Fitting a minibinder to a Domibacillus DUF3942 protein

The binder covers a largely helical surface of a DUF3942 domain-containing protein from Domibacillus, where a nonpolar patch of leucines and methionines lies among polar and charged side chains. The binder has 75 residues and meets this surface with its first and third helices. All structures and binding effects here are computed, not measured.

Target sequence: MEEWKSLLVERVSNIITSKRTTNFEEAALLFEMRFNMLTTEIVEKDASVIKIDRYDGKGASFSILHYQLDLLKTDKAIEVRIGTESNLETIAEVRFENGFAVVEVNTVNKKHYLSEKSIDALFKKAFSVLTKE

Starting binder: DEEREEDREVRRLARIAFRILDRAYRAGTPLSDDDERRIYHLKRRIRDILYSNGNYRLFRFIRFLFLYQYDRVNR

Here is the predicted structure of the unmutated complex.
Amino acid sequence: MEEWKSLLVERVSNIITSKRTTNFEEAALLFEMRFNMLTTEIVEKDASVIKIDRYDGKGASFSILHYQLDLLKTDKAIEVRIGTESNLETIAEVRFENGFAVVEVNTVNKKHYLSEKSIDALFKKAFSVLTKE
Amino acid sequence: DEEREEDREVRRLARIAFRILDRAYRAGTPLSDDDERRIYHLKRRIRDILYSNGNYRLFRFIRFLFLYQYDRVNR
């Protein structure tokens, strides 16, 4: 497939996913789906190092070993926090703006559509310590 | 309660189906007939649970996610 066509498909797909994600439960499910897909091979080796927790529509936690990415629903946004259970840092927020789910990453102050790509980037950040050489 | 248990069951069923799709995608192979049957039944069970609770929008969202991944595997 030609590169521009591939990029077009990717960008339109990101927009569609963002438009279709309208509340915390749908966003959390999207994060969970991406986490499950990213951890498939790890689960095949040892499922006990993977943990998913949900907190009654207000929170979610996705863990590999003792590192985690957490979602916390607030009145205004969904906070994305990463780190360990005792030391979590908010790195991004998900907001629902103009009919789209958007992610604002704190360190770059840029908005992206909430999508598979932006979620994978957040998980990459959360678990980067496990991938450093 | 029963609603929370049903939500957990929906997520469990979805997890199984998406892992089948991811495995096929990583292998670069089309879904086997067995895998297609498993995904069909998993999707049907998810639908039945969610429809019994009036959760039509959530099922349509999950179906959207399945169709997207299904296309990537088979095309």
């Amino acid at each position: 497939m030609e590169e521009w066509k591939s990029l077009l498909v990717e960008r339109v797909s990101n927009i569609i996913t963002s438009k279709r994600t309208t509340n915390f439960e749908e966003a959390a499910l999207l994060f969970e789906m991406r986490f499950n897909m990213l951890t498939t091979e790890i689960v095949e080796k040892d499922a006990s190092v993977i943990k998913i927790d949900r907190y009654d529509g207000k929170g979610a936690s996705f863990s590999i070993l003792h590192y985690q990415l957490d979602l916390l629903k607030t009145d205004k946004a969904i906070e994305v926090r990463i780190g360990t259970e005792s030391n979590l840092e908010t790195i991004a927020e998900v907001r629902f703006e103009n009919g789209f789910a958007v992610v604002e990453v704190n360190t770059v102050n840029k908005k992206h559509y909430l999508s598979e790509k932006s979620i994978d980037a957040l998980f990459k950040k959360a678990f980067s310590v496990l991938t450093k050489e | 309660d029963e609603e929370r248990e049903e939500d957990r069951e929906v997520r469990r069923l979805a997890r199984i189906a998406f892992r089948i799709l991811d495995r096929a995608y990583r292998a670069g192979t089309p879904l086997s007939d067995d895998d297609e049957r498993r995904i069909y039944h998993l999707k049907r069970r998810i639908r039945d649970i969610l429809y019994s609770n009036g959760n039509y929008r959530l099922f349509r969202f999950i179906r959207f996610l399945f169709l997207y991944q299904y296309d990537r595997v088979n095309r």

Every change is made to the binder, always on the best design so far.

In helix 1, Phe18 rests on target Met33 and Met37, and Arg19 on target Val43. Is predicted binding up, down or flat after Phe18Leu/Arg19Lys?

Result: Down. No reliable bound arrangement emerges, and the effects of the two changes cannot be separated.

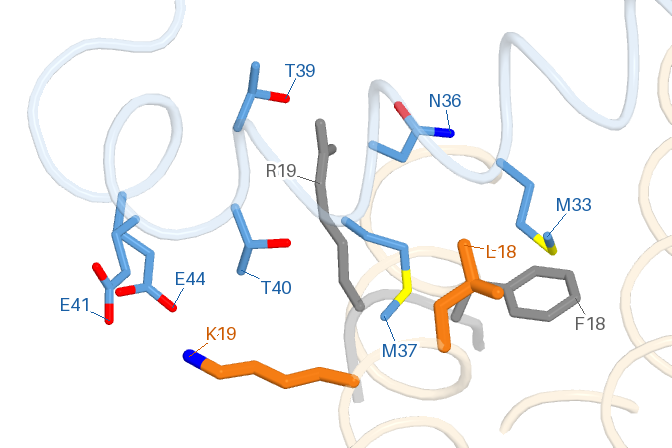
Phe18Leu/Arg19Lys, with old side chains gray, new ones orange, and target residues including Met33, Met37 and Thr40 blue. Only one of the repeated predictions is pictured each time, with dashes for its possible hydrogen bonds; the text goes by what most predictions agree on, which may be fewer bonds.

Arg19Leu alone replaces the arginine lying against target Val43. Is this variant predicted to at least match the starting design?

Result: Yes, it surpasses it and is carried forward. Leu19 settles against target Thr40, whose methyl group probably suits a compact nonpolar neighbor.

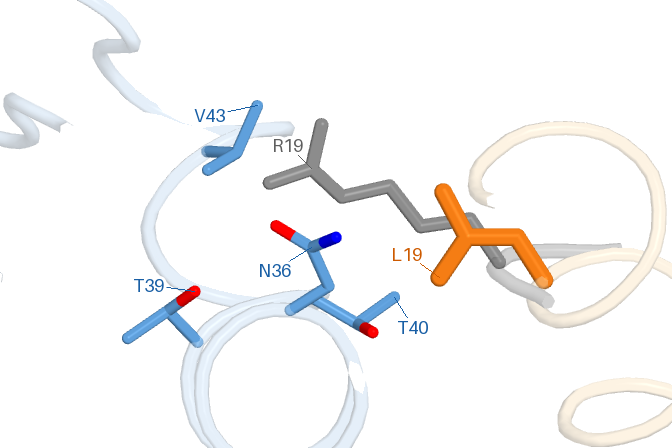
Arg19Leu with target Thr40 and Val43.

In helix 3, Arg57 hydrogen-bonds to target Thr22 and forms a salt bridge with Glu26, while binder Arg72 sits near the like-charged target Arg34. Should we expect Arg57His/Arg72Val to improve binding?

Result: No, expect a large decline. The binder cannot be placed with confidence. Histidine, shorter and mostly neutral, may fail to keep the salt bridge, but either change could be responsible.

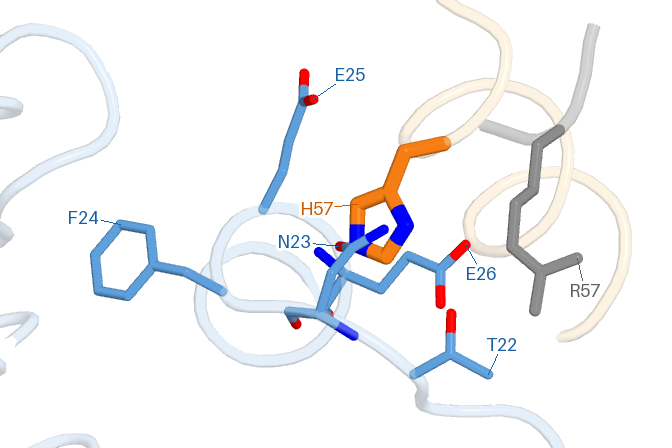
Arg57His overlaid on the earlier design's pose, with target Thr22 and Glu26.

Leu65, in helix 3, only grazes target Leu30. Does Leu65Gln send predicted binding up, down or nowhere?

Result: Far down, with no dependable pose. A polar amide is probably costly to bury beside the target's nonpolar patch.

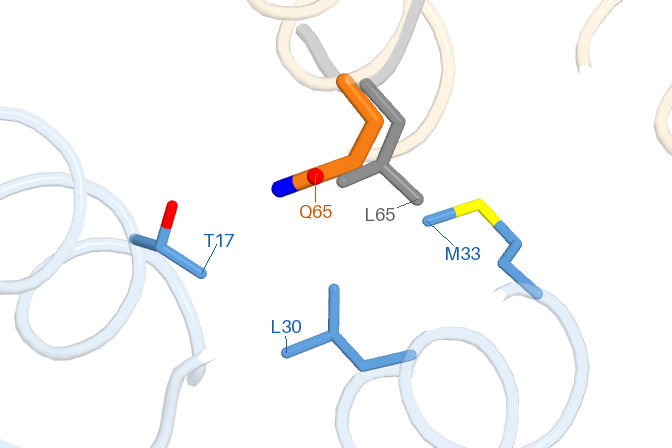
Leu65Gln with target Leu30 and Met33.

Leu58, in helix 3, leans on target Glu25. Is Leu58Gln predicted to be at least as good as the best design so far?

Result: No, it falls short. Gln58 makes no lasting target contact, suggesting that leucine fits better against the glutamate's carbon stem.

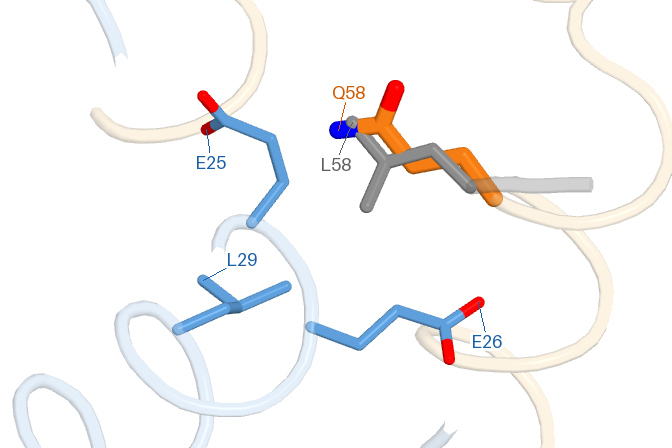
Leu58Gln with target Glu25 and Leu29.

Phe64, in helix 3, covers target Ile16, Thr17 and Arg20. If we introduce Phe64Met, should we expect improvement?

Result: No, expect a decline. Met64 still meets Thr17 and Arg20 but loses Ile16, and binder Tyr68 comes away from target Glu116. A broad ring seems to span this site better than a flexible chain.

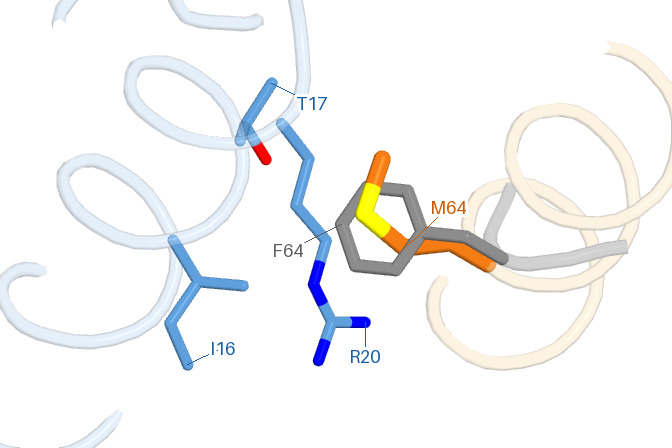
Phe64Met with target Ile16, Thr17 and Arg20.

In helix 1, Arg11 forms a salt bridge with target Glu32 and lies against target Arg54, while Arg26 pairs with target Glu41. Up, down or flat: predicted binding after Arg11Phe/Arg26Phe?

Result: Sharply down, and the binder's placement is uncertain. Phenylalanine can form neither salt bridge, a plausible cause, though each change's share is unknown.

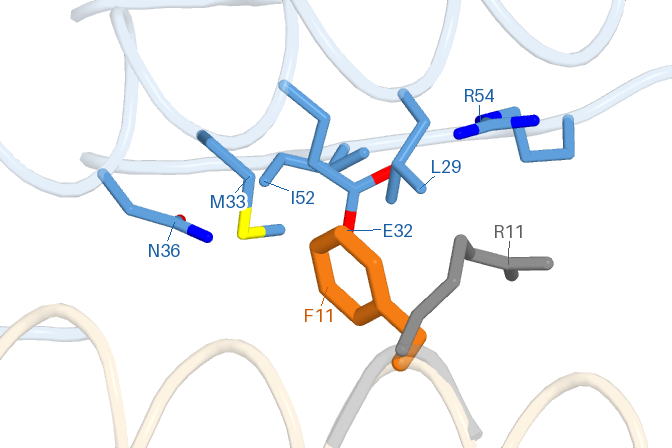
Arg11Phe overlaid on the earlier design's pose, with target Glu32 and Arg54.

Arg72Tyr removes the positive charge near target Arg34. Is this variant predicted to hold level with the best design so far?

Result: No, it falls far short. Tyr72 brushes target Val9, binder Tyr68 gains a hydrogen bond to target Ser13, and binder Arg26 loses its bridge to target Glu41. That distant loss may contribute, but the contacts do not readily explain so large a drop.

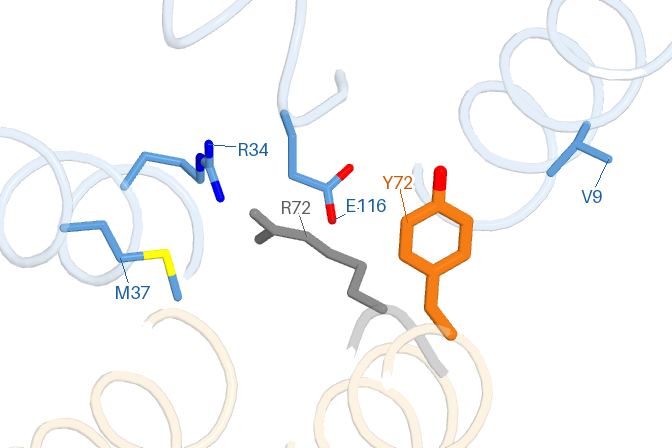
Arg72Tyr with target Val9 and Arg34.

Tyr68, in helix 3, touches target Ser13 and Glu116. Should we expect a better binder from Tyr68Arg?

Result: Yes, improvement is expected, and the change is kept. Arg68 stays against Ser13, hydrogen-bonds to its backbone and to target Thr17, and forms a salt bridge with Glu116. Binder Leu65 also closes onto target Leu30. Arginine's charge and multiple hydrogen-bond donors likely suit this polar site.

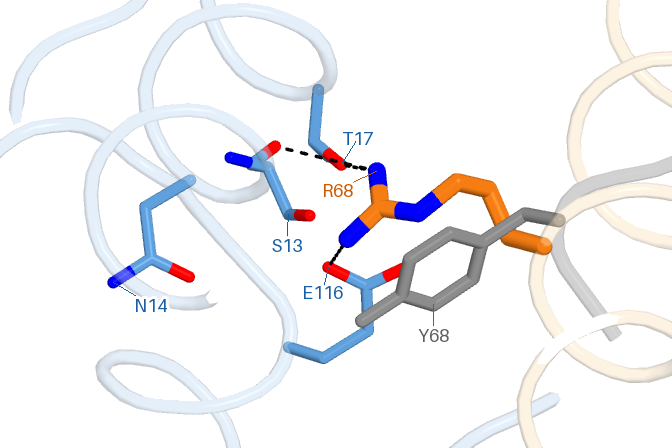
Tyr68Arg with target Ser13, Thr17 and Glu116.

Arg4, early in helix 1, forms a salt bridge with target Asp56, and Leu58 rests on target Glu25. Is predicted binding up, down or flat after Arg4Tyr/Leu58Asn?

Result: Far down. Tyr4 finds no stable partner and Asn58 scarcely reaches Glu25. These losses apparently outweigh new contacts from binder Asp22, Arg26 and Leu65 to target Thr40, Glu44 and Met33, respectively.

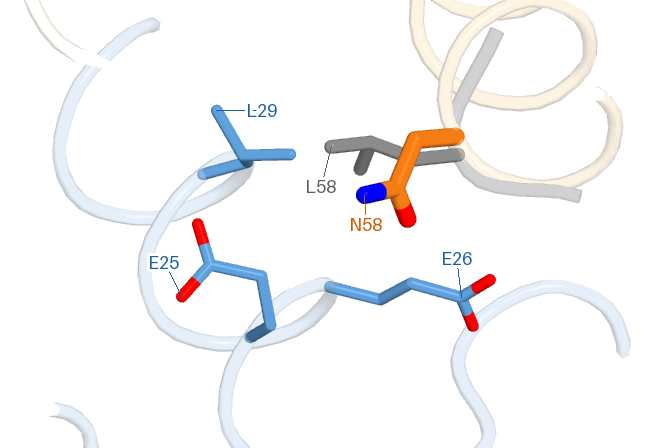
Leu58Asn with target Glu25 and Leu29.

Arg11Glu reverses the charge facing target Glu32 and Arg54. Is it predicted to clear the bar set by the best design so far?

Result: No, it misses by a wide margin and yields no trustworthy pose. Repulsion from Glu32 may outweigh any attraction to Arg54.

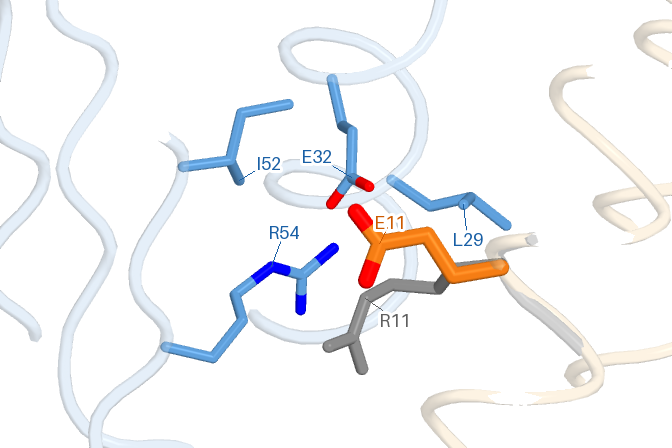
Arg11Glu overlaid on the earlier design's pose, with target Glu32 and Arg54.

Arg11Gln offers the same two target residues a neutral, polar side chain. Should we expect improvement?

Result: No, expect a steep decline, again without a well-defined complex. Since a neutral replacement also fares badly, the salt bridge to Glu32 itself probably matters.

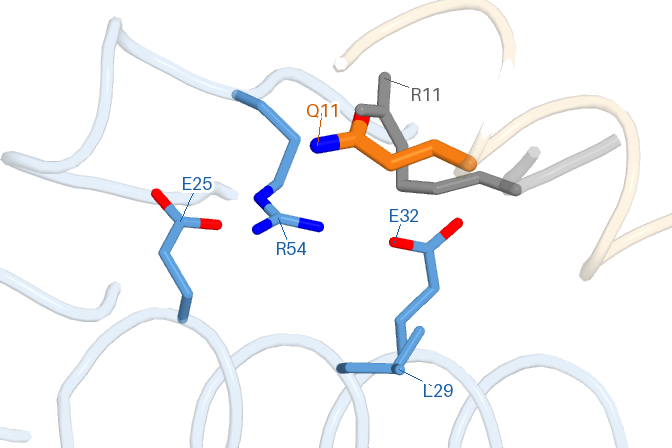
Arg11Gln with target Glu32 and Arg54.

In helix 1, Glu3 has no consistent target contact, while Phe18 lies on target Met33 and Met37. Up, down or flat: predicted binding after Glu3Arg/Phe18Thr?

Result: Up, and both changes are kept. Arg3 likewise lacks a steady partner, and Thr18 meets target Asn36 and Met37. Binder Asp22 and Leu65 gain packing against target Thr40 and Met33, and binder Arg26 bridges to target Glu44. Binder Arg57 loses its packing against target Thr22, and binder Arg72 is no longer near target Arg34.

A smaller residue at position 18 may let the helices settle, and Arg3 may complement the target's acidic surface from a distance. Neither change can be credited alone.

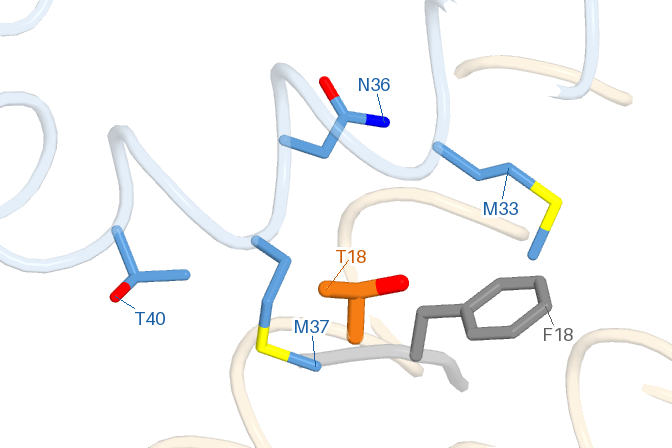
Phe18Thr with target Met33, Asn36 and Met37.

Gln69, in helix 3, sits against target Met37. Is Gln69Asn predicted to at least equal the best design so far?

Result: No, it falls short. Asn69 only skims target Met33, Arg34 and Met37. Binder Arg68 loses its hold on target Ser13, and binder Arg72 its contact with Met37. Asparagine, one carbon shorter, probably lacks the reach.

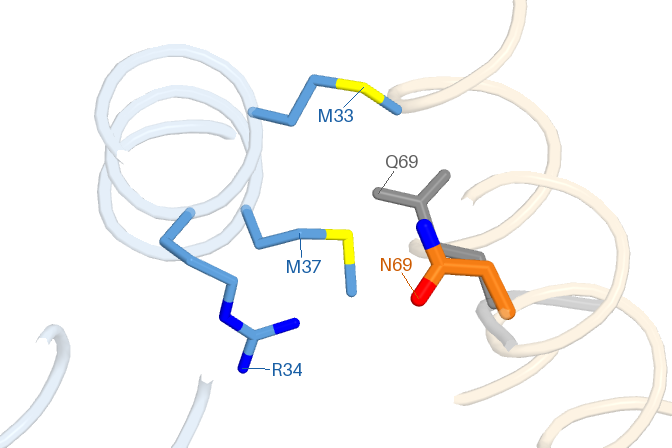
Gln69Asn with target Met33, Arg34 and Met37.

Arg11 engages target Glu32 and Arg54, and Phe61, in helix 3, nestles among target Arg20, Thr21, Glu26 and Leu30. Should we expect Arg11Phe/Phe61Tyr to help?

Result: No, expect a large decline. Phe11 touches target Leu29 and Arg54 but makes no salt bridge. Tyr61 hydrogen-bonds to Thr21 and trades Leu30 for Leu29, which binder Leu65 also picks up. Binder Arg68 and Arg72 lose target Ser13 and Met37, respectively. The earlier single changes make the loss of Arg11 a likely cause, leaving Tyr61's own effect unknown.

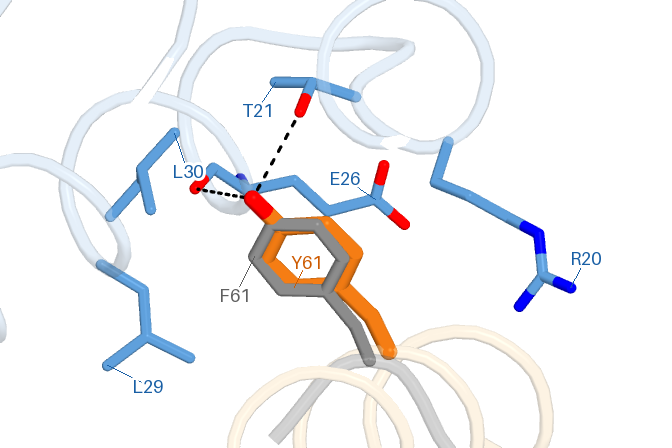
Phe61Tyr with target Arg20, Thr21 and Glu26.

Arg11Tyr/Gln69Val replaces the side chains that pair with target Glu32 and rest on target Met37. Is predicted binding up, down or flat?

Result: Far down, with no reliable pose to inspect. The drop fits the other replacements of Arg11, though the shorter Val69 may add to it.

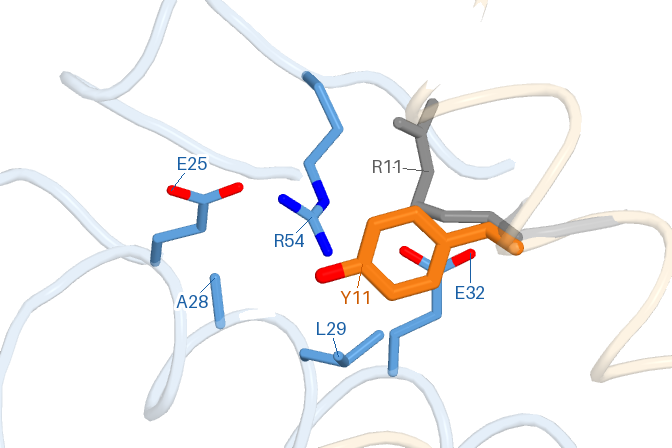
Arg11Tyr overlaid on the earlier design's pose, with target Glu32 and Arg54.

Asp7, in helix 1, makes no sustained contact with the target. Is Asp7Met predicted to be at least as good as the best design so far?

Result: Yes, it surpasses it and is kept. Met7 lightly touches target Glu25. So faint a contact explains little, but removing a negative charge near that glutamate may help.

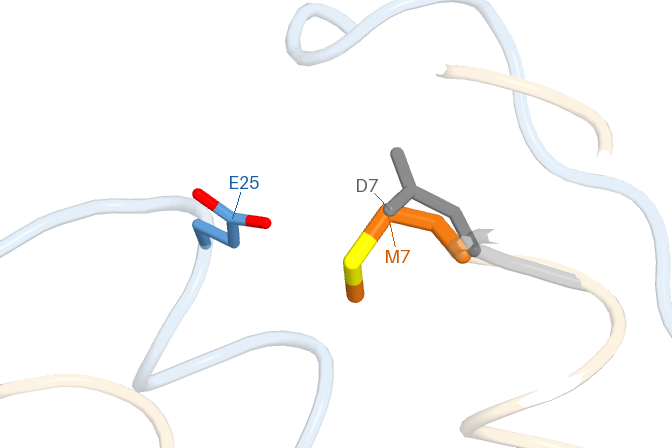
Asp7Met with target Glu25.

The best design overall carries Glu3Arg/Asp7Met/Phe18Thr/Arg19Leu/Tyr68Arg. It is predicted to bind far better than the start, and its interface is modelled with confidence.

Final binder: DERREEMREVRRLARIATLILDRAYRAGTPLSDDDERRIYHLKRRIRDILYSNGNYRLFRFIRFLFLRQYDRVNR

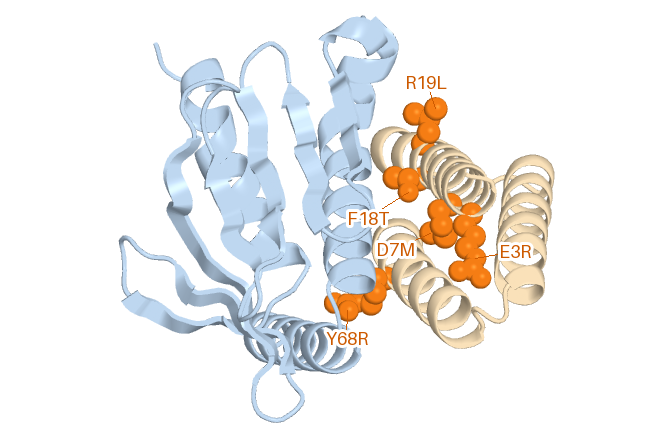
The final complex, with the target pale blue, the binder pale orange, and side chains that differ from the start as orange spheres.

The predictions favor a nonpolar center on binder helix 3: Leu58, Ile62, Leu65 and Phe66 over target Leu29, Leu30 and Met33, with the rings of binder Phe61 and Phe64 around target Arg20. Binder Gln69 does better than asparagine against target Met37. On helix 1, they favor Leu19 against target Thr40 and accept a small Thr18, at least alongside Arg3. They also prefer methionine to aspartate at position 7.

Around that center, the predictions favor binder arginines facing target acids, most clearly Arg11 with Glu32 and Arg68 with Glu116. Binder Arg4, Arg26 and Arg57 also form salt bridges, though no variant isolates their value. Avoid replacing Arg11 or Arg72 merely because a like charge is nearby, putting polar amides at 58 or 65, or trading the ring at 64 for methionine.